# Reshaping a minibinder against the RNA-binding protein YhbY

The binder covered a patch of YhbY, a ribosome assembly protein from Bacillota, formed by two loops and their neighboring helices. This surface mixed leucines and a methionine with polar and charged side chains, several of them acidic.

Target sequence: MLTGKQRAYLKSMANKMEPVFQIGKNGLTDNFLKQVEDYLEANELVKIKVLKNSLLDASDMAHEIADAIGAEFVQSLGNKFVLYKESKNNKKIQLP

Starting binder, 88 residues: MSLEEVVREVARKFLGDEDAEVFLAARNDIEEYEKNKEEFRKARRRLIRAAKKALKEESNPEDRARYEIAKLVAQMRWEKAEELAARL

All structures and outcomes here were computed, and none was confirmed by experiment.

In the starting model, binder helix 3 laid Y33 against target L55 and presented R41, R44 and R45 to target D57, D60 and E64. Binder residues 76 to 79, running from a loop into helix 5, met the target around N26, L28 and D30. Each step was made on the running best and compared with it.

## Step 1: R45V+K80R

R45V+K80R was predicted to be neutral and was not kept. Valine gave up a salt bridge to target D60, while residue 80 still only grazed target D30. Binder E79 no longer sat near the like charge of D30, which may have offset the loss.

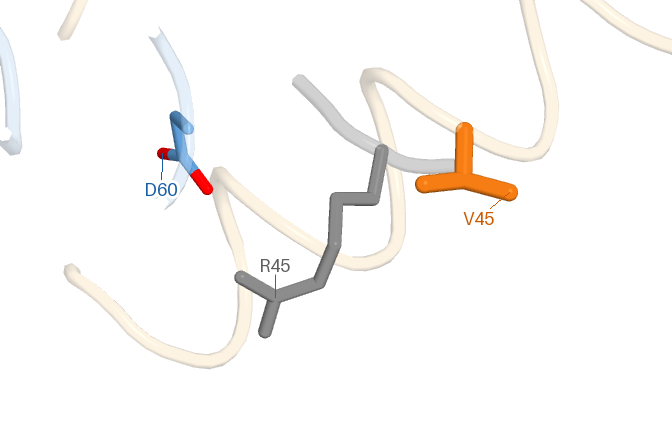
R45V beside target D60, with the old side chain gray, the new one orange and target residues blue. The close-ups each come from a single predicted structure, whose polar contacts are dashed; the discussion ignores those that don't recur across predictions.

## Step 2: E39R+M76G

E39R+M76G was computed to be strongly favorable and became the running best. Residue 39 had no steady target contact in either form. Glycine 76 lost methionine's packing against target L56 but kept the backbone hydrogen bond to target L28, and binder I30 and E79 gained contacts with target K52 and T29, respectively. Removing the side chain may have let the binder settle more closely, although neither change was tested alone.

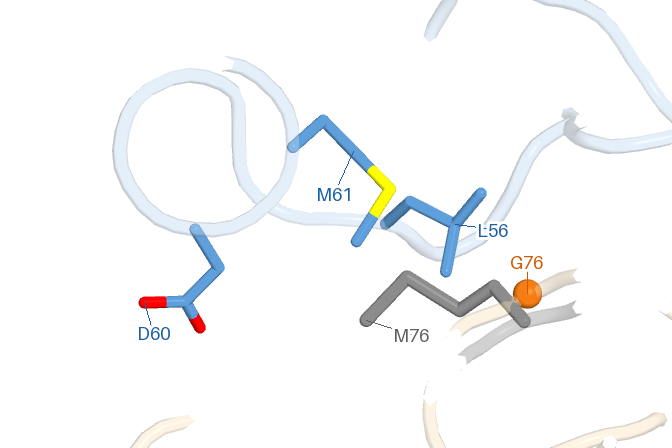
M76G with target L56, D60 and M61.

## Step 3: R44Y+R45F

R44Y+R45F was expected to hurt greatly and was discarded. Both arginines had formed salt bridges with target D60, and the variant could not be placed reliably on the target. Two bulky, uncharged rings probably suited this acidic patch poorly.

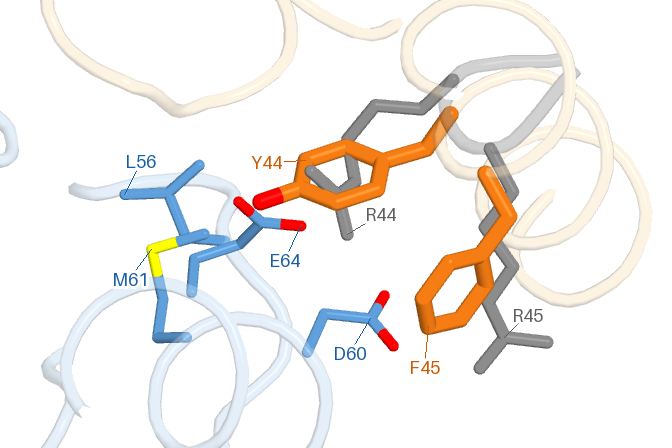
R44Y+R45F with target L56, D60, M61 and E64.

## Step 4: R27K+W78R

The prediction for R27K+W78R was strongly deleterious, so the running best stood. Binder W78 had rested against target N26, G27 and L56, whereas R27 only brushed target L55. No dependable binding arrangement emerged. Loss of the broad tryptophan ring was a plausible cause, but R27K could also have contributed.

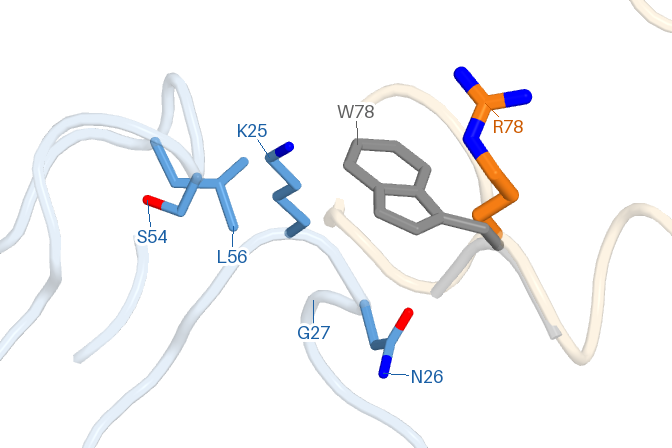
W78R with target K25, N26, G27, S54 and L56.

## Step 5: E34V+R44Q

E34V+R44Q was computed to be unfavorable and was set aside. Glutamine 44 replaced arginine's packing and salt bridge at target D60 with glancing contacts to L56 and D60. Valine 34 lost a faint contact with target K52. The weaker hold on D60 seemed the likelier explanation.

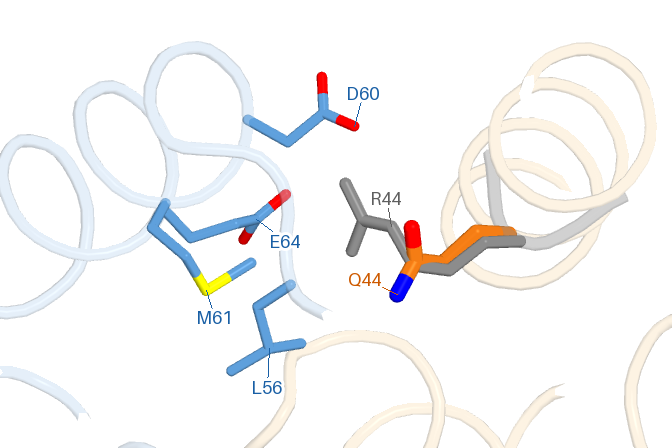
R44Q with target L56, D60, M61 and E64.

## Step 6: Y33Q+I48L

Y33Q+I48L was expected to hurt and was not kept. Glutamine 33 still lay against target L55 and added a hydrogen bond to its backbone, while residue 48 remained marginal to target E64. However, binder R41 lost its packing with target D57 and its salt bridge to D60, and binder E79 left target T29. The new bond apparently did not repay these losses.

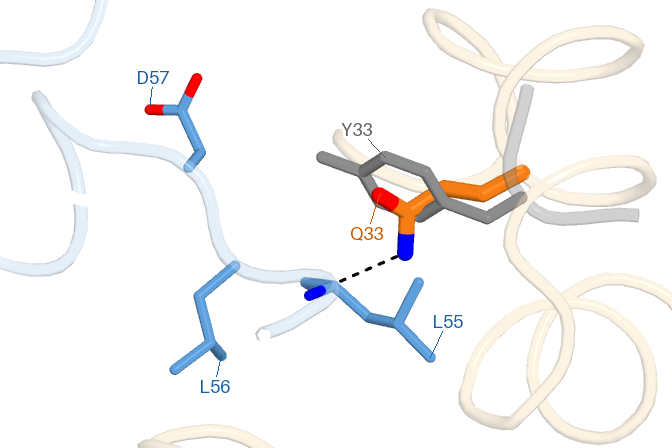
Y33Q with target L55, L56 and D57.

## Step 7: I30L+E34Q

I30L+E34Q was predicted to be deleterious and was dropped. Leucine 30 met target K52 and L55 as isoleucine had, and residue 34 still skimmed K52. The contacts did not explain the decline.

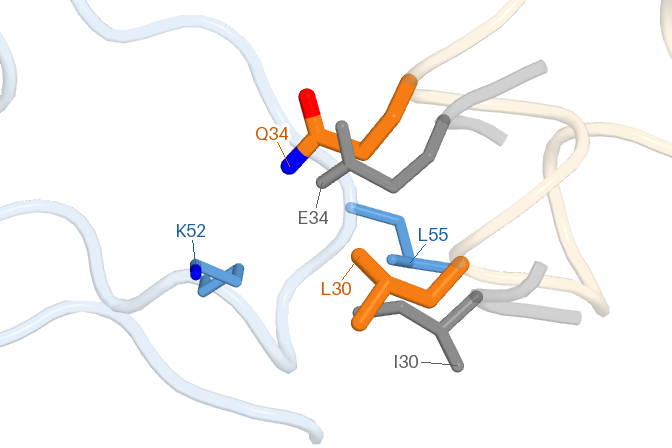
I30L+E34Q with target K52 and L55.

## Step 8: Y33R+E34V

Y33R+E34V, computed to be highly unfavorable, was rejected. Arginine 33 kept contact with target L55 and hydrogen bonded to its backbone, while valine 34 lost its light touch on target K52. As in step 6, that bond accompanied a poorer prediction, suggesting that tyrosine suited the leucine better than a flexible polar chain did.

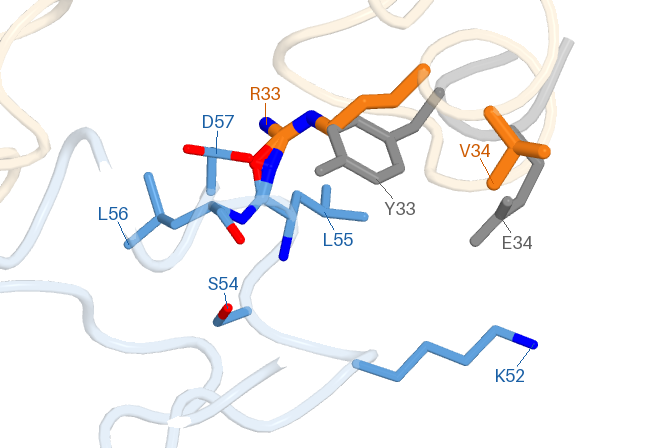
Y33R+E34V with target K52, S54, L55, L56 and D57.

## Step 9: R27K+R77L

R27K+R77L was expected to hurt severely and was abandoned. Binder R77 had lain against target L28 and paired with target D30, and the variant had no trustworthy placement. Leucine could offer packing but no salt bridge. Because R27K, at the fringe of target L55, also appeared in step 4, it remained a possible cause of both results.

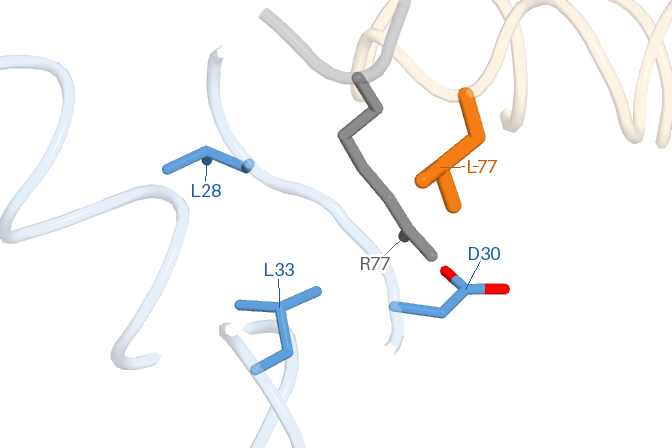
R77L, laid onto the earlier design's pose, with target L28, D30 and L33.

## Step 10: E38K+R44M

E38K+R44M was predicted to be beneficial, and both changes joined the running best. Residue 38 made no lasting target contact before or after. Methionine 44 surrendered the salt bridge to target D60 but still packed there and also reached target M61. A flexible nonpolar chain may have fitted this spot better than arginine or glutamine, though E38K could have aided long-range attraction to the acidic patch.

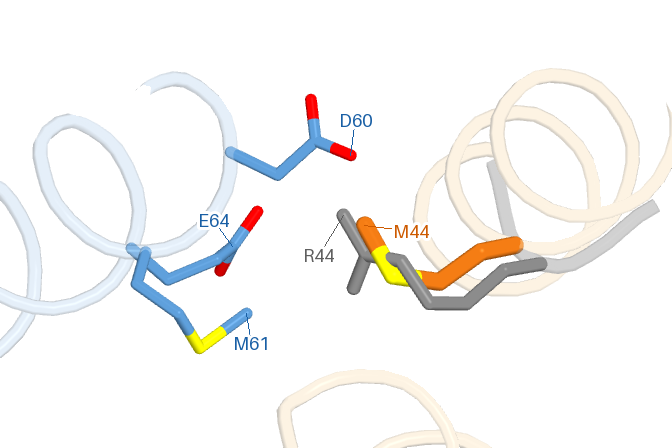
R44M with target D60, M61 and E64.

## Step 11: I48Y+E79Q

The computed effect of I48Y+E79Q was very unfavorable, and neither change was kept. Tyrosine 48 lost a marginal contact with target E64, and glutamine 79 scarcely reached target T29. Binder R41 and R77 gained hydrogen bonds to the target backbone, and binder E34 met target K52. In exchange, binder I30 left target L55, while binder R41 and M44 lost their salt bridge and packing at target D60. The interface seemed to have shifted to a poorer fit.

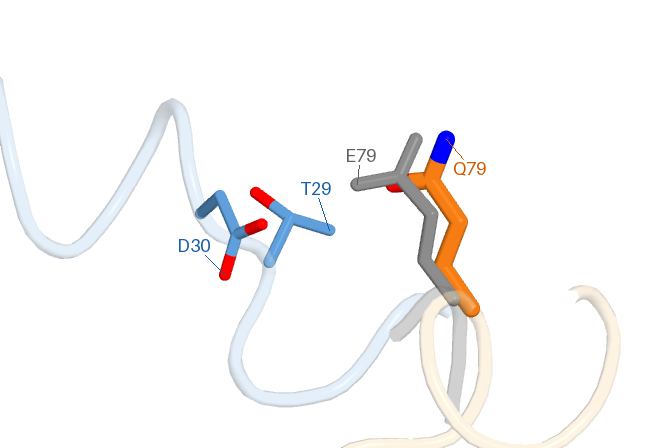
E79Q with target T29 and D30.

## Step 12: Y33F+E79S

Y33F+E79S was predicted to be strongly deleterious and was discarded. Phenylalanine 33 kept target L55 and added L56, but serine 79 lost target T29. Together with step 11, this pointed to a role for glutamate 79, although the missing tyrosine hydroxyl might also have mattered.

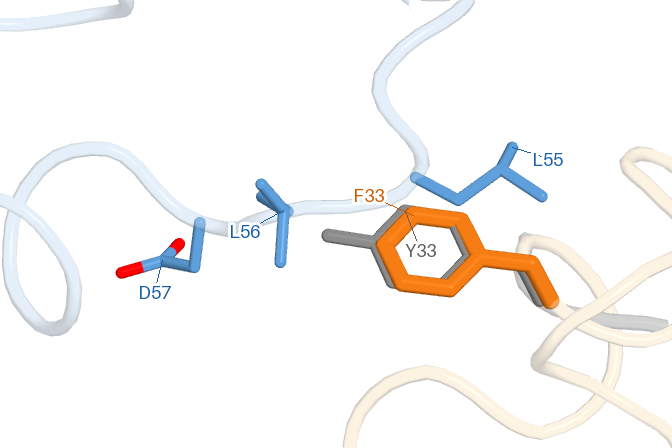
Y33F with target L55, L56 and D57.

## Step 13: R41K+G76D

R41K+G76D was expected to hurt badly, leaving the running best unchanged. Binder R41 had bridged target D57 and D60, and G76 had bonded to the backbone of target L28. The variant gave no reliable complex. Lysine may have spanned two carboxylates less well, and aspartate may have crowded a charge against nonpolar target residues.

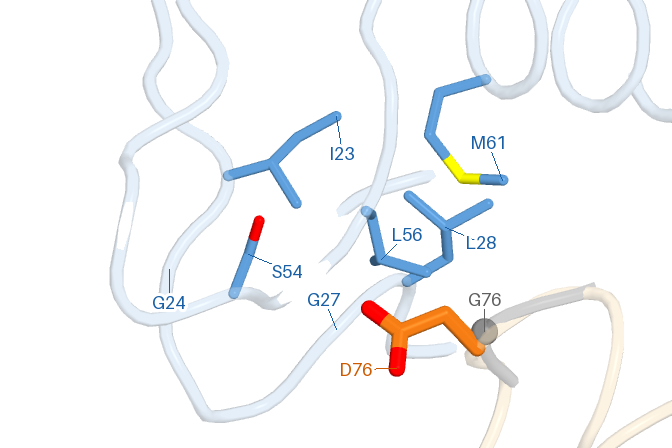
G76D, laid onto the earlier design's pose, with target residues including G27, L28, L56 and M61.

## Step 14: M44R+W78R

M44R+W78R was computed to be unfavorable and was not adopted. Arginine 44 formed salt bridges with target D60 and E64 but lost M61. Arginine 78 kept none of tryptophan's contacts with target K25, N26, G27 and L56. Binder E79 gained a hydrogen bond to the backbone of target D30 while approaching its like charge. The added polar bonds apparently could not replace the lost packing.

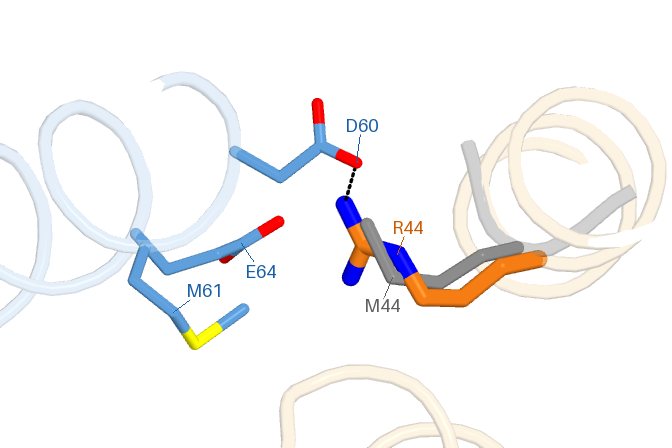
M44R with target D60, M61 and E64.

## Step 15: A26N+D29M

For A26N+D29M, the prediction was strongly deleterious, and the pair was dropped. Both original residues had only brushed target L55; methionine 29 still did, and asparagine 26 did not. Such small contact differences left the large effect unexplained.

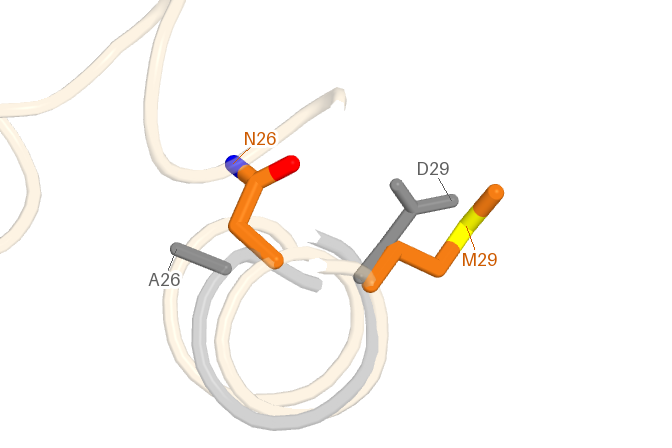
A26N+D29M, with no target residue close enough to be drawn.

## Step 16: I30V+G76M

I30V+G76M was computed to be highly unfavorable and was rejected. The shorter valine 30 lost target K52 and L55. Methionine 76 kept the backbone bond to target L28 and touched L56 and M61, and binder K52 gained a salt bridge to target D67. Yet binder R41, R77 and E79 lost contacts with target D60, L28 and T29, respectively. As step 2 had suggested, bulk at position 76 may have displaced other contacts, though I30V could share the blame.

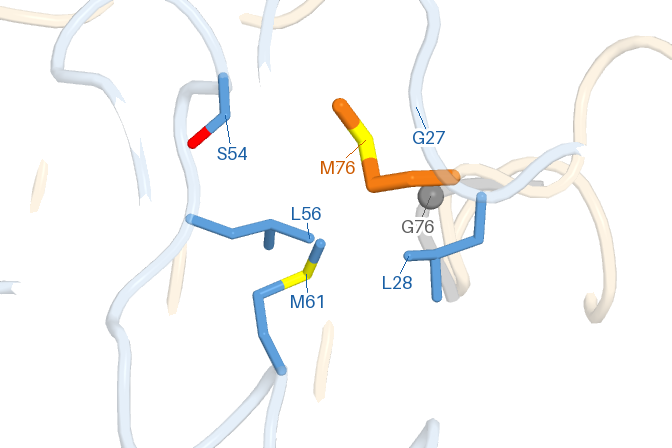
G76M with target G27, L28, S54, L56 and M61.

## The design carrying E38K+E39R+R44M+M76G

The overall best arose in step 10 and was predicted to be far more favorable than the start, with a confidently modelled interface.

Final sequence: MSLEEVVREVARKFLGDEDAEVFLAARNDIEEYEKNKKRFRKAMRRLIRAAKKALKEESNPEDRARYEIAKLVAQGRWEKAEELAARL

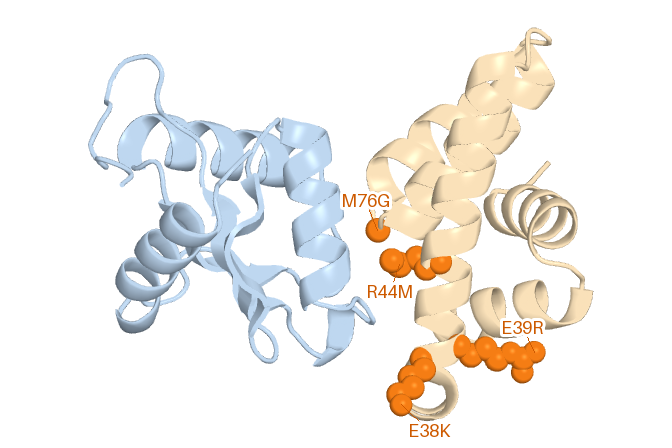
The final complex, with the target pale blue, the binder pale orange and the side chains of E38K+E39R+R44M+M76G as orange spheres.

## What the target wanted from a binder

Along binder helix 3, the predictions favored isoleucine 30 and tyrosine 33 against target L55, arginine 41 between target D57 and D60, and a flexible nonpolar methionine 44 reaching target M61. Binder R45 also paired with D60 but appeared more replaceable.

Around the binder loop, they favored glycine 76 with its backbone bonded to target L28, arginine 77 for both packing and pairing with target D30, a broad tryptophan 78 across target K25 to G27 and L56, and glutamate 79 against target T29.

Because changes came in pairs, these assignments remained inferences. The predictions argued against bulk or charge at binder position 76, aromatic rings at both 44 and 45, and trading established packing for additional polar bonds.